Designing a minibinder against structural protein P5

The target is structural protein P5 from Gammaproteobacteria, possibly a single domain of it.

Target sequence: MLALTYGARKYWPRGLRNNNPGNIRHNPANNWYGMTGQDRDGFVIFGDPADGIDAIGEIIDSYQRRGIWMLRNVIETWAPGNGKDQNGKAYTNSTEAYLSHVMQLTGWQAAHVPQRTEGDYVGLVKAIITHENGRNPYSDEFIAASLARPT

Starting binder sequence: MGFDIENLIEQKLADDLEDAALLIYFRLEDAEENGDEENVDYEKLYKLAKRILKEIEEMLKEEEDEEDKEELRELIEFIKDIIKYIEKVLEQQ

In silico complex, binder last:
């Protein structure tokens, strides 16, 4: 068993500590319900994990209003490539790993269109949380309740 | 096939060294709990952990705030514990 010198707080990645399991960056144009601040690197801090989970659902809803429906396109928009290749094209290898991981966790194909009213958002949000933090500490029931909250 | 945590760790090196260290810890913890040690690329995790340590030590040299220094020292101890664990595993292979 691994021996750790860190306290229990430091066993949690940034997103889980901030109640921001999607690692949503602060943008002054946004007004997130339940946001209490931002950390020194510009990530949102929520007062309650349900608010951070709900924010993920709201971003995905926004994508769907913009015509971004298929899982592949959702993930490409959520986690675009981190740079450009030597020809100036967007770097997409980390995005493909993200998509591949989400497909593995959900069991979906890249062309699947997640539906909030069919309960797909729970599976998608779980996969995003797991990819972003290496862990998902939230039950299916808590995620579903968080996503169902009135805005 | 499937998830490759080593690629995620490399992404985190640019953005958040503490999260990168935690991802190494999670991979090691999961392998130990699930009996999955033969599928772990311990050499790659070792190199990543050593890179994290080097980066944190350089940050400590430039840091002036005593609270921030203490956080960096704690992170150094954490990554050193990970490195020691991996070294022990590699010696037993």
């Amino acid at each position: 068993m691994l021996a750790l010198t860190y306290g229990a707080r430091k066993y949690w990645p940034r997103g889980l500590r901030n109640n921001n399991p999607g690692n949503i960056r602060h943008n002054p144009a946004n007004n997130w319900y339940g946001m209490t601040g931002q950390d020194r690197d510009g990530f949102v801090i929520f007062g309650d994990p349900a608010d951070g989970i709900d924010a993920i659902g709201e971003i995905i809803d926004s994508y769907q209003r913009r015509g971004i429906w298929m899982l592949r396109n959702v993930i490409e928009t959520w986690a675009p490539g981190n740079g450009k290749d030597q020809n100036g094209k967007a770097y997409t290898n980390s995005t493909e790993a993200y998509l591949s991981h989400v497909m593995q966790l959900t069991g979906w194909q890249a062309a699947h269109v997640p539906q909030r009213t069919e309960g797909d958002y729970v599976g998608l949000v779980k996969a995003i949380i797991t990819h972003e933090n290496g862990r998902n500490p939230y039950s299916d029931e808590f995620i579903a309740a968080s996503l169902a909250r009135p805005t | 096939m499937g998830f490759d945590i080593e690629n995620l760790i490399e992404q985190k090196l640019a953005d958040d060294l503490e999260d990168a260290a935690l991802l190494i810890y999670f991979r090691l913890e999961d392998a130990e709990e699930n009996g999955d040690e033969e599928n772990v690329d311990y050499e790659k995790l070792y190199k990543l952990a050593k890179r994290i340590l080097k980066e944190i030590e350089e940050m400590l040299k430039e840091e002036e705030d005593e609270e921030d220094k203490e956080e960096l020292r704690e992170l150094i101890e954490f990554i050193k514990d990970i490195i020691k664990y991996i070294e022990k595993v590699l010696e037993q292979q």

Every structure here, and every gain, loss or lack of change, is estimated by computation rather than measured.

What does F3Y, in the binder's opening loop, do to the starting design, our first baseline? Prediction: The modelled interaction is about as strong as before. Both rings rest on target H101, and the backbone of Y3 adds a hydrogen bond to target Q104, while binder E32 loses one to target M1. The baseline stays.

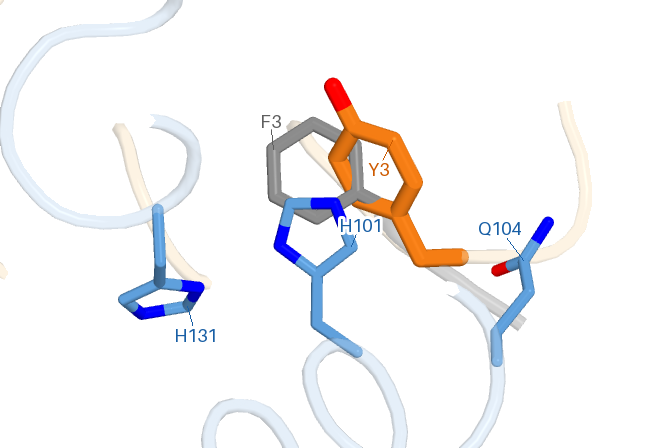
F3Y beside target H101, Q104 and H131, with the old side chain gray, the new one orange and target residues blue. These views use one predicted model apiece and draw its polar contacts as dashes; the discussion ignores those that don't recur across predictions.

What about Q11L in helix 1 with L22Y in helix 2? Prediction: The pair is expected to reduce affinity and is dropped. Binder Q11 lies against target S94, and L22 against target Y11, W12 and P13. The variant cannot be placed reliably; tyrosine may crowd that patch, but either substitution could be responsible.

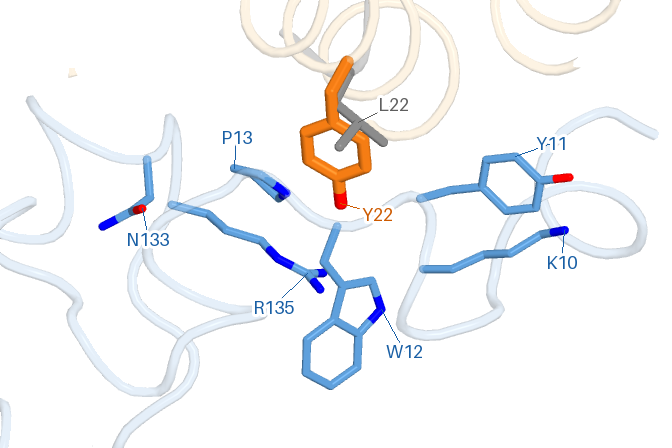
L22Y with target K10, Y11, W12, P13, N133 and R135.

How does D19S in helix 2 fare? Prediction: It is predicted to impair binding, so D19 stays. The aspartate touches target P13 and hydrogen-bonds to the backbone of target R14. Serine leaves the pose uncertain, plausibly because a shorter, uncharged side chain cannot replace that bond.

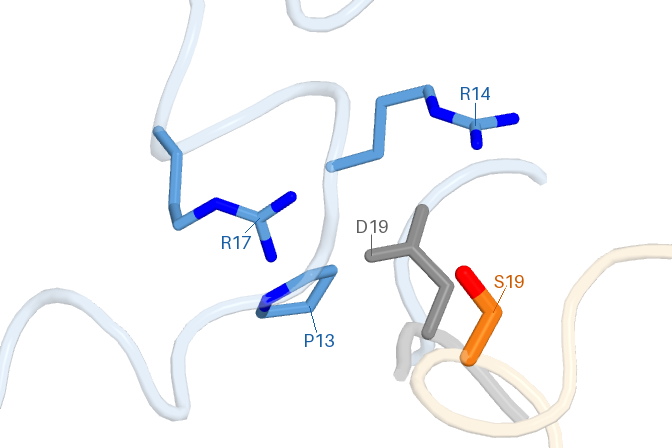
D19S with target P13, R14 and R17.

Suppose we shorten an acid in helix 4 with E74D? Prediction: Expected affinity hardly moves. Aspartate keeps the salt bridge to target K10 but gives up contact with target Y6, which therefore seems dispensable here. The baseline is unchanged.

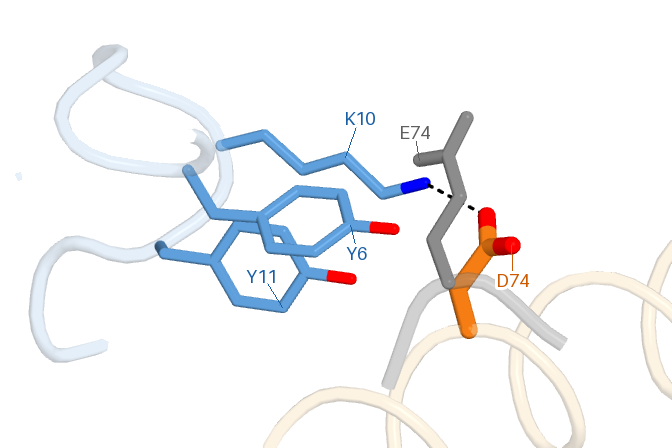
E74D with target Y6, K10 and Y11.

What if F3L is combined with F78L in helix 4? Prediction: This step is predicted to destabilize the complex and is set aside. Binder F3 covers target H101, and F78 meets target L4 and Y6. No dependable pose emerges with the leucines, which may lack the flat surface one or both sites need.

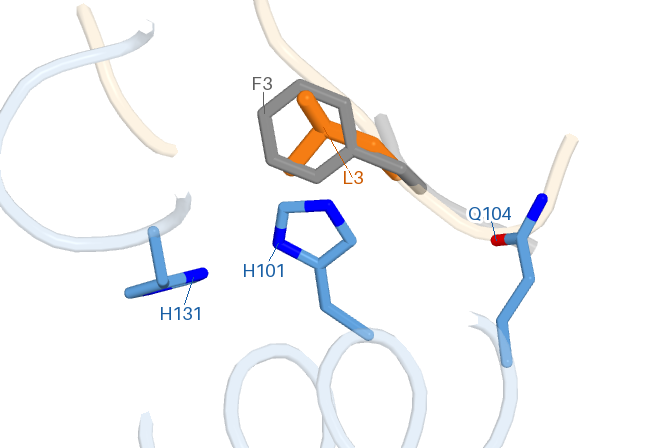
F3L, laid onto the baseline's pose, with target H101, Q104 and H131.

Do D15E in helix 1 and D81A in helix 4 matter? Prediction: Modelled binding is much the same, and neither is kept. Binder D15 has no lasting contact, whereas E15 grazes target R14. Binder D81 brushes target L4 and T5, whereas A81 settles against L4. The binder also shifts, losing contacts with target H131, R40 and Y6, which may offset any gain.

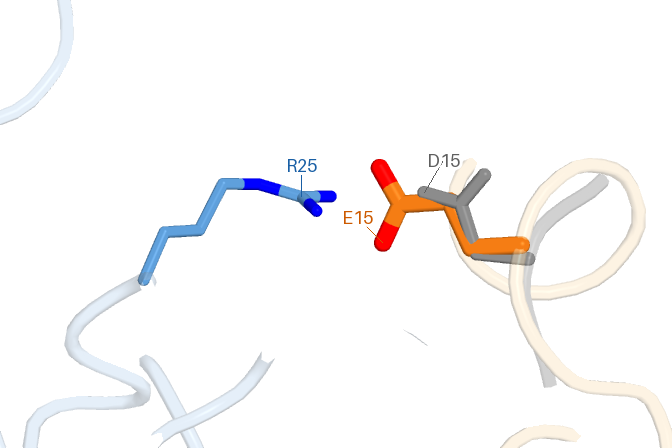
D15E with target R25.

What follows from E74M and L75Q, both in helix 4? Prediction: No real change in affinity is expected, and the baseline holds. Methionine only skims target K10 and Y11, and Q75 loses leucine's faint touch on target Y6. Binder E71 takes over the salt bridge to K10, perhaps compensating for the missing charge.

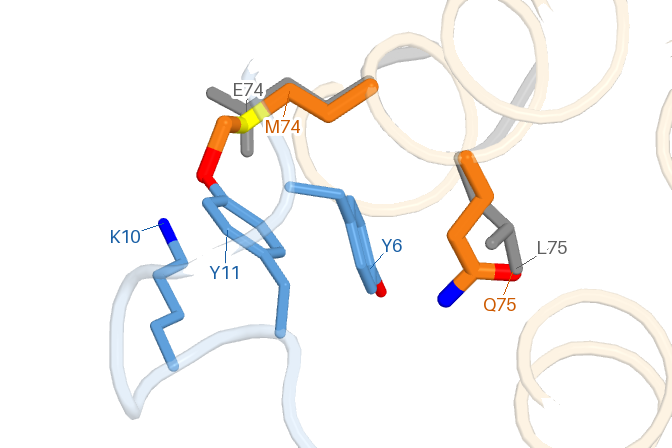
E74M and L75Q with target Y6, K10 and Y11.

How do F26Y in helix 2, E74F and F78N behave together? Prediction: The variant is expected to be a weaker binder and is discarded. Binder F26 sits on target P13, G134 and R135. This step adds a hydroxyl there, removes the acid facing target K10 and replaces the ring on target L4 and Y6. Without a trustworthy pose, the causes cannot be separated.

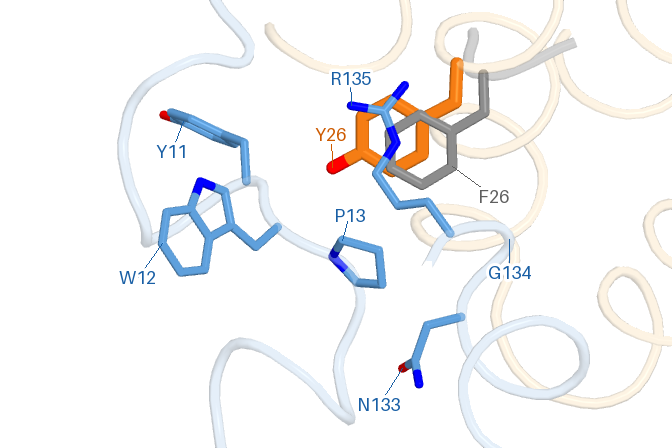
F26Y with target Y11, W12, P13, N133, G134 and R135.

And E77Y, in helix 4? Prediction: Binding is predicted to stay about level, though the variant's pose is uncertain. Binder E77 has no regular partner on the target, and none can be assigned to tyrosine. The substitution is not kept.

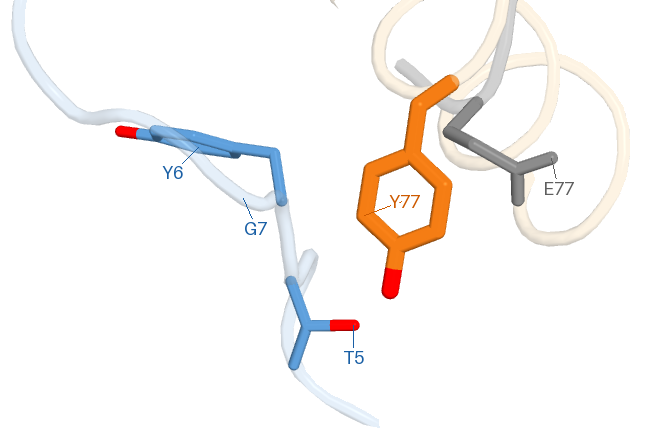
E77Y with target T5, Y6 and G7.

What does a larger ring, Y25W in helix 2, bring? Prediction: The complex is predicted to be about equally stable. Tyrosine contacts target L2 and L4; tryptophan contacts target L2, A3 and Y6. Meanwhile binder E32 loses its hydrogen bond to target M1, and F78 leaves target L4. Contacts appear merely rearranged, and Y25 stays.

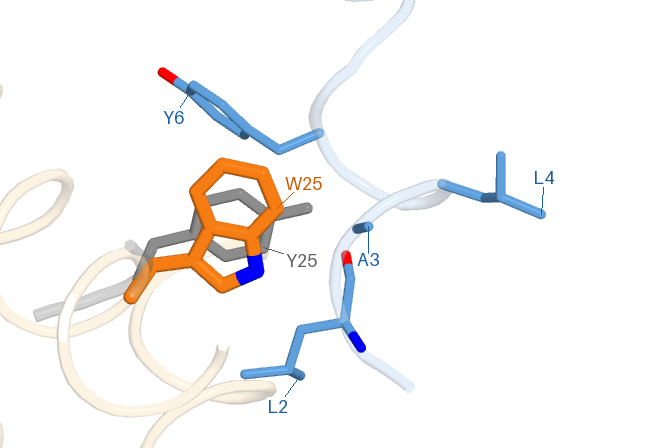
Y25W with target L2, A3, L4 and Y6.

What happens with D16S, in the loop before helix 2, plus F26L? Prediction: The modelled interaction gets weaker, so both are dropped. Serine cannot form the salt bridge that D16 makes with target R14, and leucine lacks the ring covering target P13, G134 and R135. Either could matter, but the new pose is too uncertain to say.

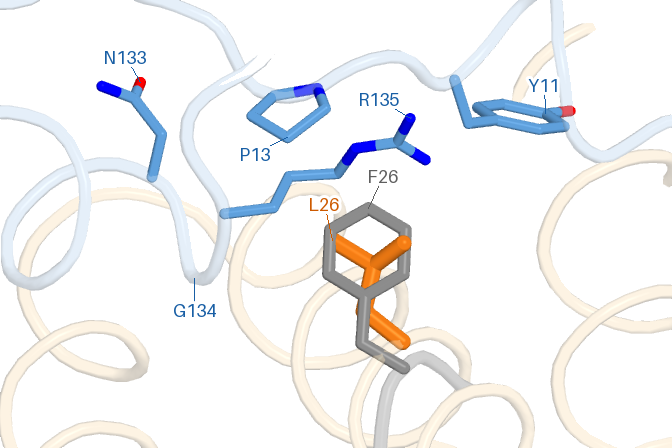
F26L with target Y11, P13, N133, G134 and R135.

Where do F3A and L22N take us? Prediction: They are expected to reduce affinity and are not retained. Alanine removes the ring against target H101, and asparagine puts a polar group where leucine meets target Y11, W12 and P13. Lost nonpolar contact is a reasonable guess, although no reliable pose supports it.

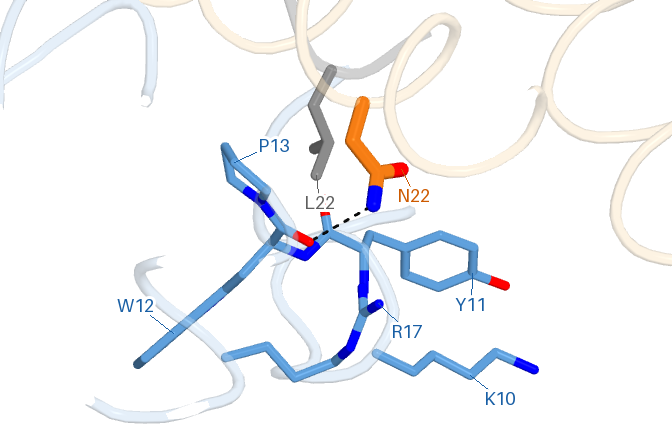
L22N with target K10, Y11, W12, P13 and R17.

What of E18M and L22K in helix 2, with E71M in helix 4? Prediction: Together they are predicted to impair binding, and the baseline stands. The step removes binder E18's salt bridge to target R17 and an acid grazing target K10, while adding a lysine. That charge shift may suit this basic region poorly, though the variant's placement is unresolved.

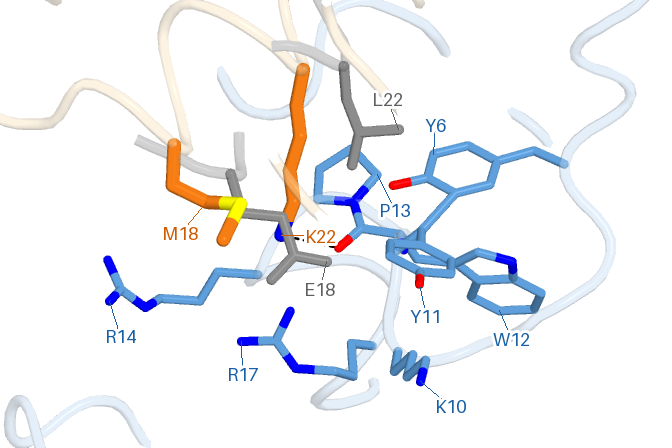
L22K and E18M with target Y6, K10, Y11, W12, P13, R14 and R17.

What does L8H do in helix 1? Prediction: It is expected to enhance affinity greatly and becomes the baseline. Leucine simply leans on target H131; histidine keeps that contact and hydrogen-bonds to its backbone. The pose shifts, with binder F3 gaining a backbone hydrogen bond to target S100 and F78 leaving target Y6. A ring that both packs and bonds probably fixes the binder more precisely.

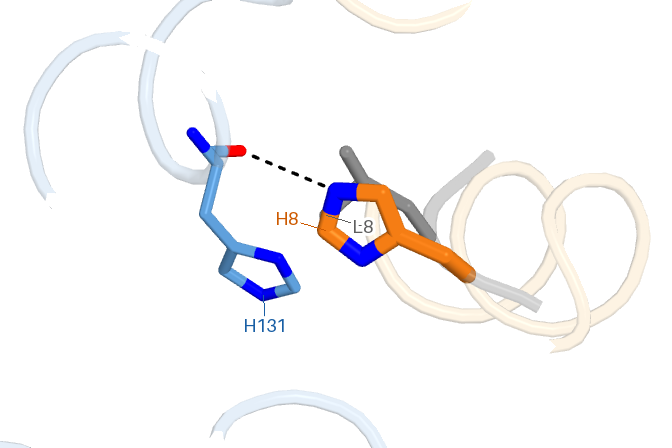
L8H with target H131.

From there, what about H8N, Q11M and, in helix 2, D30E? Prediction: The modelled interaction gets far weaker, and the baseline is retained. Binder N8 loses the hydrogen bond and scarcely reaches target H131, while E30 loses aspartate's salt bridge to target R135. Binder M11 adds target N93 to its contact with S94. The losses seem to dominate, but their shares are unknown.

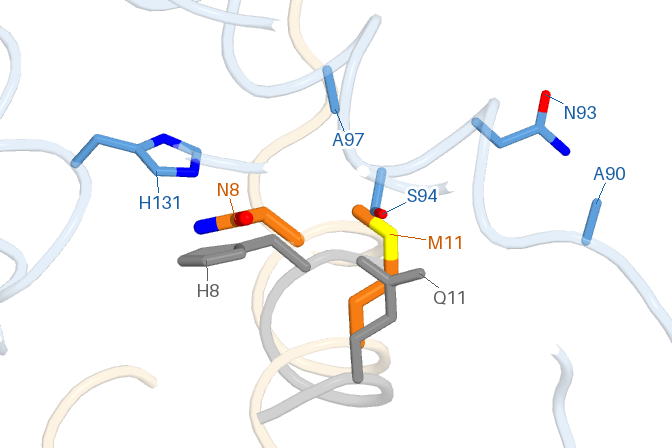
Q11M and H8N with target A90, N93, S94, A97 and H131.

How does R27H in helix 2 fare alongside E74D and L75N? Prediction: This combination is predicted to stabilize the complex, and all three substitutions are carried forward. Neither residue at binder position 27 holds a target contact. Binder D74 keeps the salt bridge to target K10, but positions 74 and 75 lose a backbone hydrogen bond and a light touch, respectively, with target Y11. Binder F3 also loses its bond to target S100. The contacts do not explain the gain.

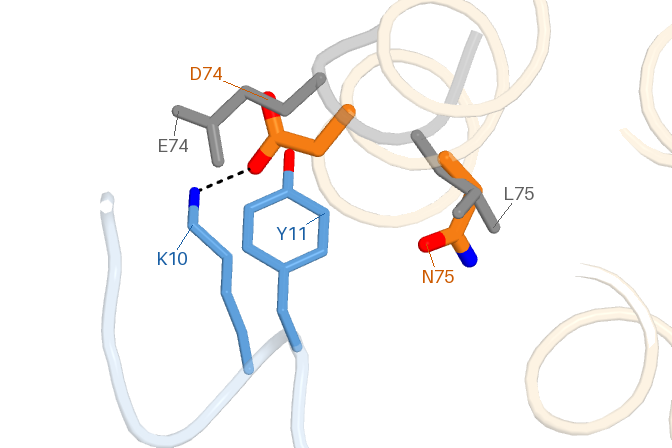
E74D and L75N with target K10 and Y11.

What do L23Q and E29P do in helix 2? Prediction: The variant is expected to be a much weaker binder, and both are rejected. Binder L23 lightly touches target N133 and G134, and E29 pairs with target R135. No credible pose remains. Proline removes that charge and may distort the helix, though glutamine could contribute too.

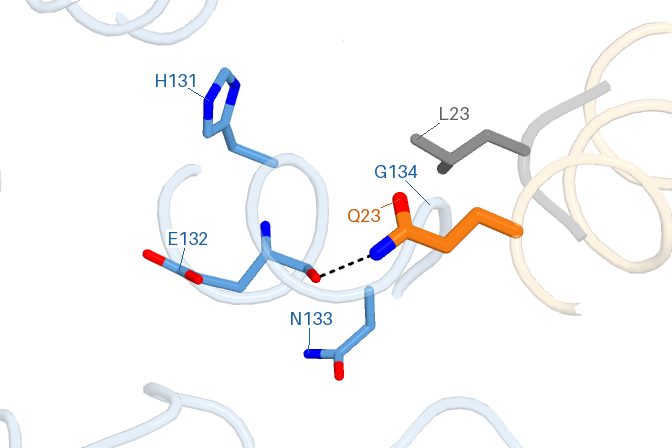
L23Q with target H131, E132, N133 and G134.

What if F3Y returns, now with E18H? Prediction: The pair is predicted to improve binding and becomes the baseline. Binder position 3 trades contact with target A97 and H131 for S100, keeping H101. Where E18 now only grazes target K10 and R17, H18 rests on target Y11 and hydrogen-bonds to its backbone, while binder L22 leaves Y11. Binder H8 gains a hydrogen bond to target H131, and K12 a salt bridge to target E132. F3Y alone was neutral on the starting design, so neither substitution can take sole credit here.

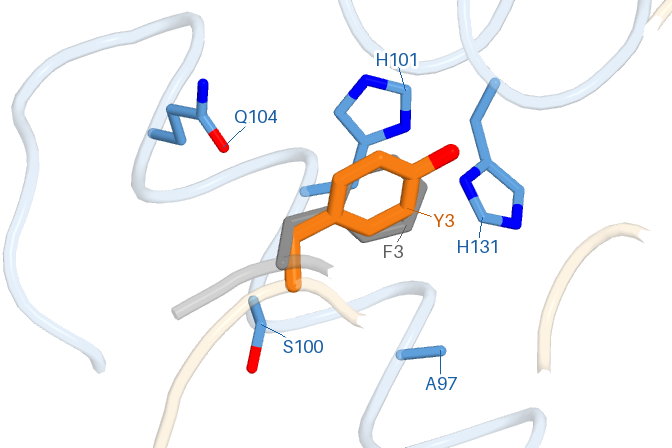
F3Y with target A97, S100, H101, Q104 and H131.

This design is the best overall, carrying F3Y, L8H, E18H, R27H, E74D and L75N. It has a confidently modelled interface and is expected to bind far more strongly than the start.

Final binder sequence: MGYDIENHIEQKLADDLHDAALLIYFHLEDAEENGDEENVDYEKLYKLAKRILKEIEEMLKEEEDEEDKEELRDNIEFIKDIIKYIEKVLEQQ

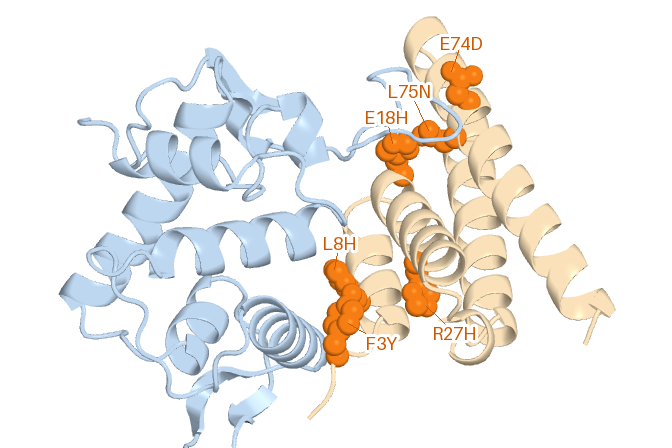
The final complex, with the target pale blue, the binder pale orange and side chains that differ from the start as orange spheres.

So what does this target want? The predictions most clearly favor histidine at binder position 8, packing and hydrogen-bonding at target H131, and aspartate at 19, bonding to the backbone of target R14. They also favor binder acids facing the target's basic residues: D16 for R14, E29 and D30 for R135, D68 for R40 and D74 for K10. Binder K12 supplies the opposite charge for target E132.

On evidence mostly from combined substitutions, they favor an aromatic ring at binder position 3 for target H101, histidine at 18 for target Y11, and L22 and F26 over target P13. They argue against serine at 19 and, less certainly, against asparagine at 8, smaller side chains at 3, polar or charged ones at 22, and proline within helix 2.